# Editing a nanobody against a bacterial peptidyl-prolyl cis-trans isomerase

The nanobody covers an aromatic pocket on the target, a bacterial peptidyl-prolyl cis-trans isomerase, along with the neighboring loops and an N-terminal helix. All structures and outcomes here are computed, and only experiments could confirm them.

Target sequence: MSTISDVSSKAFTQNPYNQGIKNAAEGKKFLEENKHKSEVETTESGLQYKVIKKGSGRNPKASDEVEVHYRGTLLNGQEFDSSYQRNKSTTFKLDQVIAGWTEGLQKMSKGSKFEFYIPPELAYGKMGTMGKIGPNATLIFEVELLDIKH

Starting nanobody: QVQLVESGGGLAQAGGSLRLSCAASGRSLDEFDMAWFRQPPGKEREFVAAGSSDGDSTYYADSVKGRFTISRDNAKNTVYLQMNSLKPEDTAVYYCAAKIILSRLGLEDFHYWGQGTQVTVSS

The predicted pose of the binder on its target:
């Protein structure tokens, strides 16, 4: 009878209470340990990153489009997205993506490759996504910056 | 930047079936989470079904679960909604929607919308 009015809250709930608590605890532990590695930088927002390959030239601004190859995984190693699997680079407007990307890619120059460790506050938070990313998930991205389009 | 065109709507009898199509152009569907919404007469638009960009995760409103199936065919750049066991309360304009992957948009917000296709289910 009233099932239609209930749809939005139930249909998008892919975040069991226990999963969110577990993800938050594992993420906090991982990030606390990871920030002490010599090659890892931590920014004021809590974003962590490691430079894998240096590039050259200027960095993108938040208003730019960026062309990337990337791979995203959960802390357990499960891959949730990859442009390499699609065999095709992807272009994003940098101000339309998750906050960790918006901040992180501005530290990259063309040709560089970084690994990002993104706390949920800078990604999908308590809600997660409709895909494989659950509530309070910390994400790991490998990102290769191929081009900057101003 | 992606354009979405729904088709396959029409008149059905209660207990019947319809298959809606959402053809995309401009960009590949593998770069988007896809969803179907509907707007019943005189009511607000409501969620029906969603599928993740990789095709592995699907979600359904309770009112359609077990009766409707979202699927995609990346080779045809098309998303489908198979509607079985139709009921008069399924009468609505059905909309296809797409959300860019890695988007900062909330779960129920989508970037791109089709024009809609009418589904009418008579008793």
């Amino acid at each position: 009878m009233s099932t239609i009015s209930d749809v939005s809250s139930k249909a998008f709930t892919q975040n069991p209470y226990n999963q969110g608590i577990k993800n938050a605890a594992e993420g906090k532990k991982f990030l606390e340990e990871n920030k002490h590695k010599s090659e890892v930088e931590t920014t004021e927002s809590g974003l962590q990153y490691k430079v894998i390959k240096k590039g050259s030239g200027r960095n993108p601004k938040a208003s730019d489009e960026v062309e990337v190859h990337y791979r995203g995984t959960l802390l357990n190693g499960q891959e949730f997205d990859s442009s390499y699997q699609r065999n095709k680079s992807t272009t994003f407007k940098l101000d339309q993506v998750i906050a960790g990307w918006t901040e992180g890619l501005q530290k990259m120059s063309k040709g560089s490759k970084f690994e990002f460790y993104i706390p949920p506050e800078l990604a999908y938070g308590k809600m997660g996504t409709m895909g494989k990313i659950g509530p309070n998930a910390t994400l790991i991205f490998e990102v290769e910056l191929l081009d900057i389009k101003h | 930047q992606v354009q979405l065109v729904e088709s396959g709507g029409g008149l059905a009898q209660a207990g019947g079936s319809l298959r809606l199509s959402c053809a995309a152009s401009g960009r590949s569907l593998d770069e988007f989470d896809m969803a179907w919404f509907r707007q019943p007469p005189g009511k607000e638009r409501e969620f029906v079904a969603a599928g993740s960009s990789d095709g592995d995760s699907t979600y359904y409103a309770d009112s359609v679960k077990g009766r409707f199936t979202i699927s995609r065919d990346n080779a045809k750049n098309t998303v489908y909604l198979q509607m079985n066991s139709l009921k008069p309360e399924d009468t609505a304009v059905y909309y296809c929607a797409a959300k860019i992957i890695l988007s900062r948009l909330g779960l129920e917000d989508f970037h791109y919308w089709g024009q809609g296709t009418q589904v009418t289910v008579s008793s």

Numbering is sequential along each chain and follows no antibody scheme. The binder's CDR3 reaches into the pocket formed by target Y70, F92, W101 and F141. CDR2 lies against target M130 and K132, and CDR1 meets target R86 and K88. Each mutant is made from the best design so far and compared with it.

## L107M

Binder L107, in CDR3, rests against target F12, M127 and T129. The methionine mutant ranks about the same and is not kept. It retains these contacts and adds target M130, suggesting that either nonpolar side chain suits the patch.

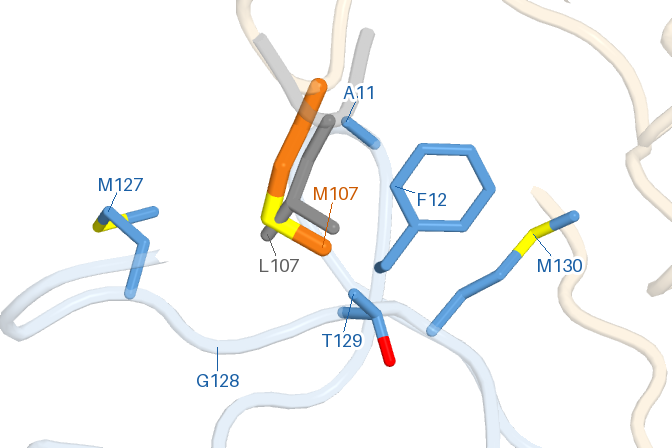
L107M near target F12, M127, T129 and M130, with the old side chain gray, the new one orange and target residues blue. The close-ups each come from a single predicted structure, whose polar contacts are dashed; the discussion ignores those that don't recur across predictions.

## L102Y

Binder L102 sits in the aromatic pocket, and its backbone hydrogen-bonds with target I98 and Y124. With tyrosine here, the design ranks far worse and has no reliable predicted placement. The pocket probably accommodates a large ring with a polar tip poorly.

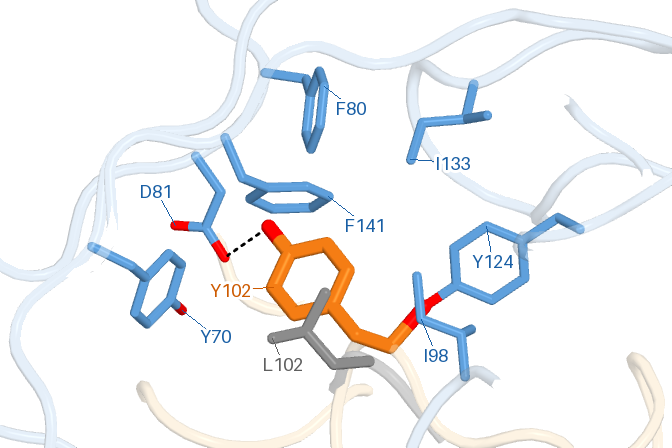
L102Y with target Y70, F80, I98, Y124 and F141.

## E108D

Binder E108, in CDR3, lies against target S8. Shortening it to aspartate gives a mutant that ranks far better and becomes the best design so far. D108 touches target T3 and hydrogen-bonds to S5 and the backbone of I4 and S5. Binder F47 and Y59 also gain contacts nearby. The shorter carboxylate appears to cap the start of the helix, where exposed backbone NH groups favor a negative partner.

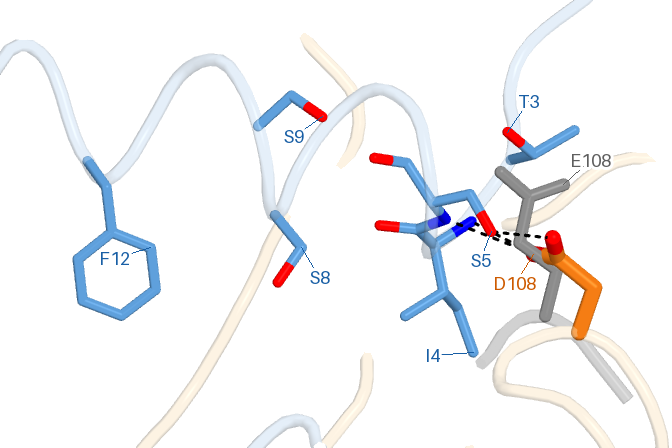
E108D beside target T3, I4, S5 and S8.

## S52T

Binder S52, in CDR2, only grazes target M130. The threonine mutant ranks better and is carried forward. T52 packs against the methionine, plausibly through its added methyl group. Binder Y59 moves its hydrogen bond from the backbone of target M130 to that of G131, while binder L107 trades target M127 and M130 for I4.

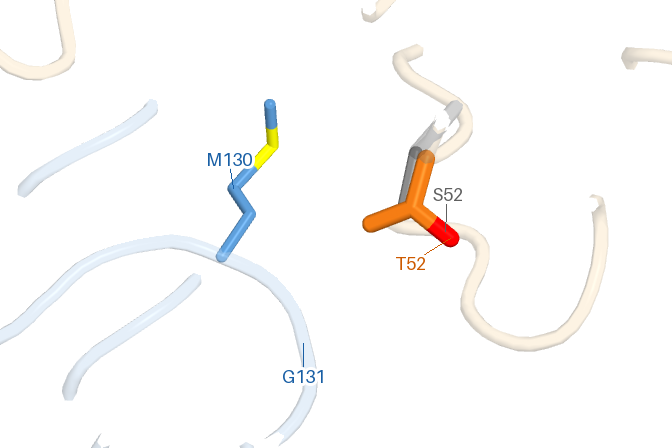
S52T beside target M130 and G131.

## L102D

This edit replaces the binder leucine among target Y70, F92, W101 and F141 with aspartate. The mutant ranks far worse, and its position on the target is uncertain. Burying a charge among aromatic rings likely costs hydration while sacrificing nonpolar packing.

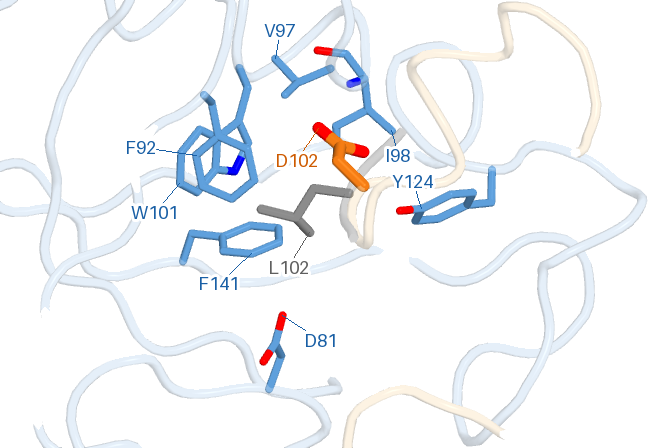
L102D laid onto the earlier design's pose, with target F92, I98, W101 and F141.

## D108S

Binder D108 contacts target T3 and I4 and hydrogen-bonds at the start of the helix. Serine ranks worse. It merely brushes target I4, which also loses contact with binder L107 and F110, and a salt bridge between binder D62 and target K10 disappears. A short, neutral hydroxyl seems unable to replace the carboxylate.

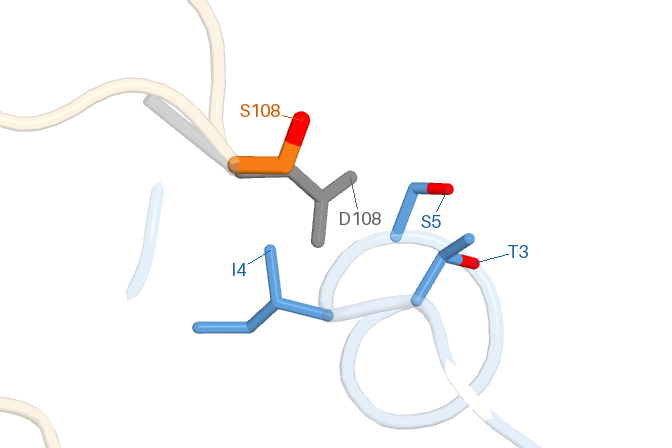
D108S with target T3, I4 and S5.

## H111P and Y112S

Both positions lie at the end of CDR3, where binder H111 grazes target Q96 and binder Y112 has no lasting contact. The double mutant ranks better and becomes the best design so far. Neither new residue touches the target consistently, although binder L102 recovers a backbone hydrogen bond to target Y124 that had lapsed. An effect on loop shape is possible, but the contacts do not establish a cause or single out either edit.

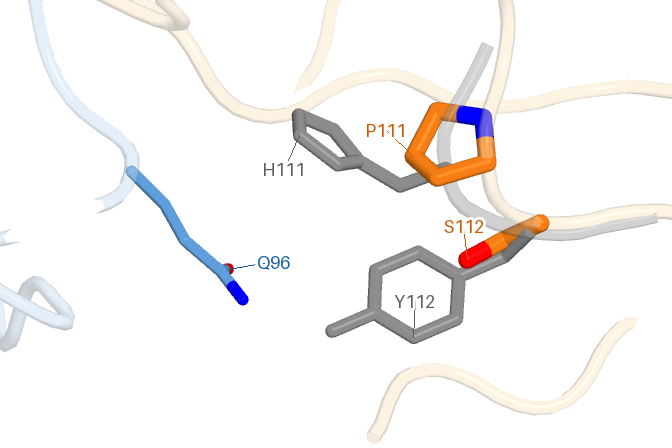
H111P and Y112S with target Q96.

## R27K and D56W

Binder R27, in CDR1, hydrogen-bonds to the backbone of target T91, and binder D56, in CDR2, forms a salt bridge with target K132. Changing both yields a design that ranks far worse. K27 keeps the hydrogen bond, whereas W56 finds no stable partner, and binder I101 shifts from target F92 toward D81 and Y124. The lost charge pair is a plausible cause, though neither edit is tested alone.

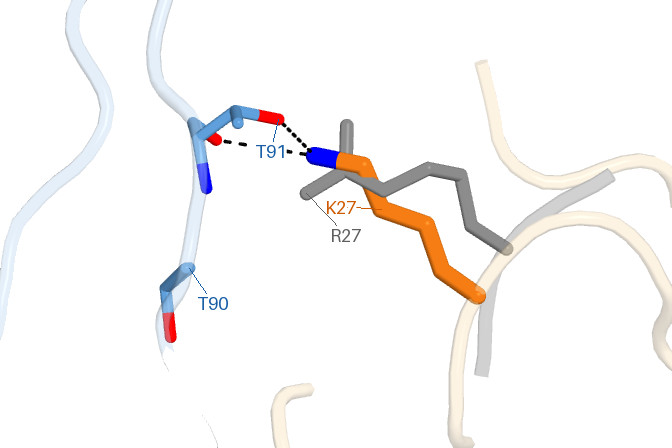
R27K beside target T90 and T91.

## D33G and D54E

Binder D33, in CDR1, packs against target M130, while binder D54, in CDR2, pairs with target K132. This mutant ranks far worse. G33 hardly reaches the methionine, and E54 loses the salt bridge despite keeping its charge. The nanobody shifts, separating binder D30 from target K88 and binder F47 from target T3 and I4. Lost packing, altered reach or both could be responsible.

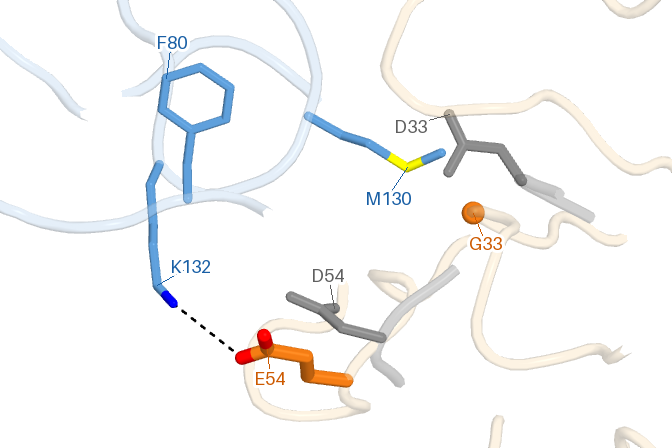
D54E and D33G with target F80, M130 and K132.

## T52R

Binder T52 rests against target M130. Arginine in its place ranks far worse. R52 keeps that contact and adds a hydrogen bond to the methionine's backbone, but the salt bridge between binder D56 and target K132 is lost. A long, positive side chain may disturb the acidic CDR2 residues that face this lysine.

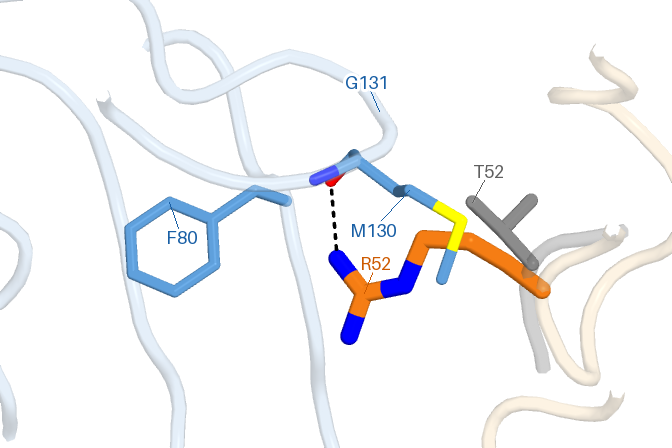
T52R near target F80, M130 and G131.

## S28L and L102T

Binder S28, in CDR1, lightly touches target K88, and binder L102 occupies the aromatic pocket. Together the edits rank far worse, with no dependable model of the complex. Threonine is smaller and more polar than leucine and probably fills the pocket poorly, although S28L may also contribute.

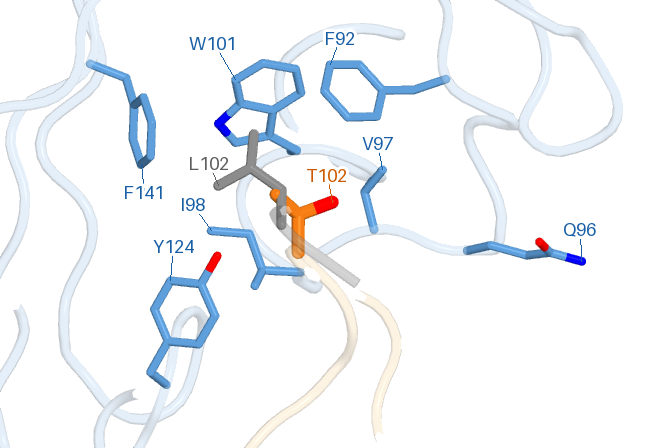
L102T with target F92, I98, W101, Y124 and F141.

## I100G

Binder I100, in CDR3, packs against target F92. Removing its side chain produces a mutant that ranks far worse. G100 makes no lasting contact, binder I101 also leaves target F92 for D81 and Y124, and binder E31 loses target T90. Isoleucine likely both covers the ring and steadies the loop, which glycine would make more flexible.

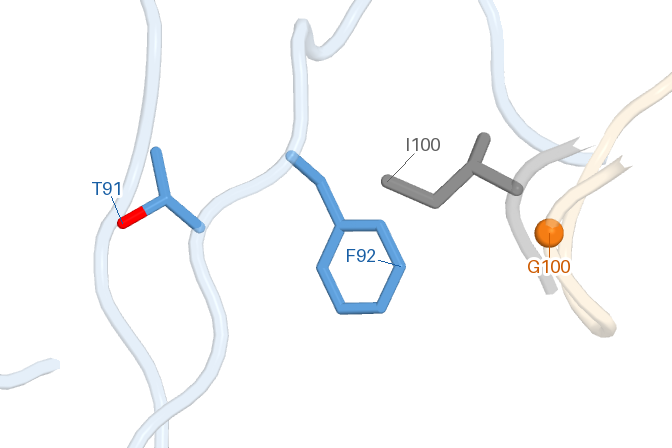
I100G beside target T91 and F92.

## L102F

Phenylalanine replaces binder L102, which touches the pocket's aromatic walls and makes backbone hydrogen bonds with target I98 and Y124. The result ranks far worse. F102 preserves these interactions and adds target F80 and D81, while binder E31 loses its salt bridge with target K88. The contacts do not fully explain so large a drop. Taken with the other edits here, it suggests that the pocket prefers leucine's size and shape as well as its nonpolar character.

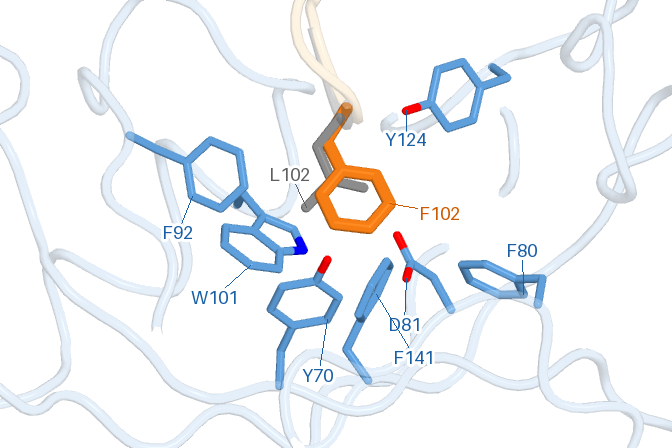
L102F among target Y70, F80, D81, F92, W101 and F141.

## S57A and R104G

Binder S57, in CDR2, brushes target G131. Binder R104, in CDR3, packs against target Q96 and V97 and hydrogen-bonds to T102 and the backbone from D95 to V97. The double mutant ranks far worse and cannot be placed with confidence. Losing the arginine's network is the likelier cause, but the edits are not separated.

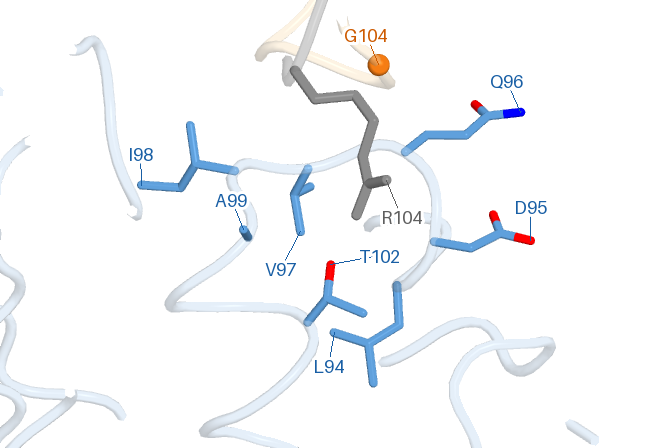
R104G laid onto the earlier design's pose, with target D95, Q96, V97 and T102.

## D108Q

Binder D108 hydrogen-bonds to target I4 and S5 at the start of the helix. The glutamine mutant ranks worse. Q108 only skims target I4 and S8, and binder F47, Y59 and L107 lose contacts in this region, although binder E31 gains packing with target K88. Glutamine apparently lacks both the charge and the short reach that suit this site.

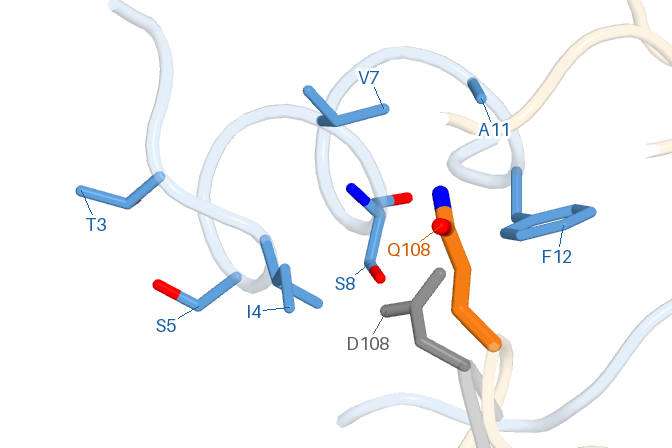
D108Q near target T3, I4, S5 and S8.

## S103T and D108E

Binder S103, in CDR3, lightly contacts target Q96, V97, I98 and Y124, while binder D108 holds the start of the helix. This combination ranks far worse. T103 makes the same light contacts, but E108 has no steady partner, and binder F47 loses target T3 and I4. Reversing the earlier E108D edit probably explains much of the decline, though S103T could add to it.

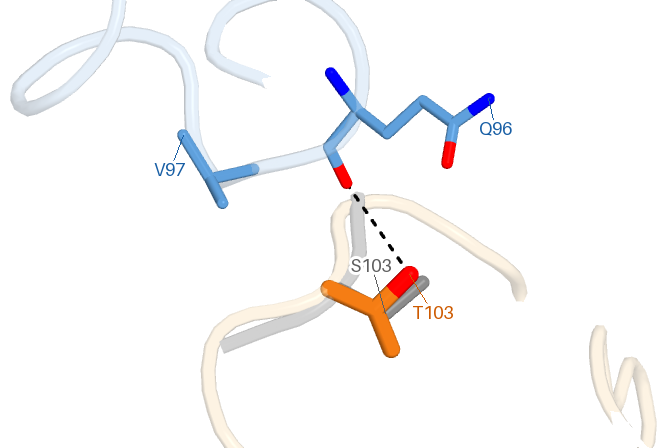
S103T beside target Q96 and V97.

## The resulting design

The best design overall carries S52T, E108D, H111P and Y112S. It ranks far better than the starting nanobody, and its interface is predicted with confidence.

Final nanobody: QVQLVESGGGLAQAGGSLRLSCAASGRSLDEFDMAWFRQPPGKEREFVAAGTSDGDSTYYADSVKGRFTISRDNAKNTVYLQMNSLKPEDTAVYYCAAKIILSRLGLDDFPSWGQGTQVTVSS

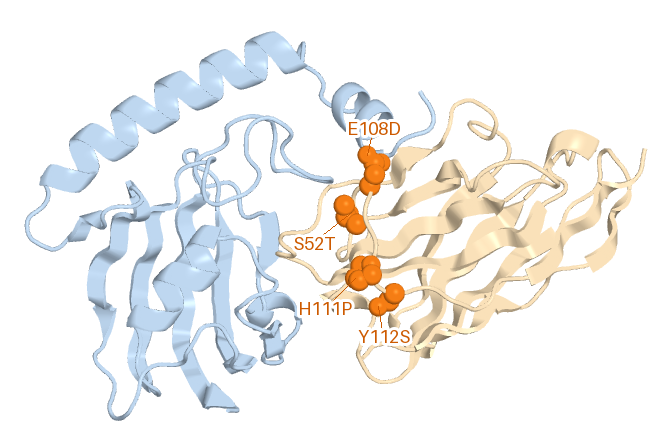
The final complex, with the target pale blue, the binder pale orange and side chains that differ from the start as orange spheres.

## What the predictions favor for this target

The predictions favor leucine at binder position 102 in the aromatic pocket, supported by nonpolar I100 against target F92. They also favor aspartate at binder position 108, whose short reach and negative charge suit the start of the target's N-terminal helix. Binder R104 supplies hydrogen bonds to the target's D95–V97 loop, though its importance is inferred from a paired edit.

Around target M130, the preferred residue at binder position 52 is the compact threonine, with acidic binder D54 and D56 facing target K132. Binder position 107 accepts leucine or methionine in the starting design, and P111 with S112 helps as a pair without steady target contact.

Edits to avoid in the binder include aromatic or polar residues at 102, longer or neutral residues at 108, arginine at 52 and glycine at 100. Added contacts alone are a poor guide, since both L102F and T52R gain some and still rank far worse.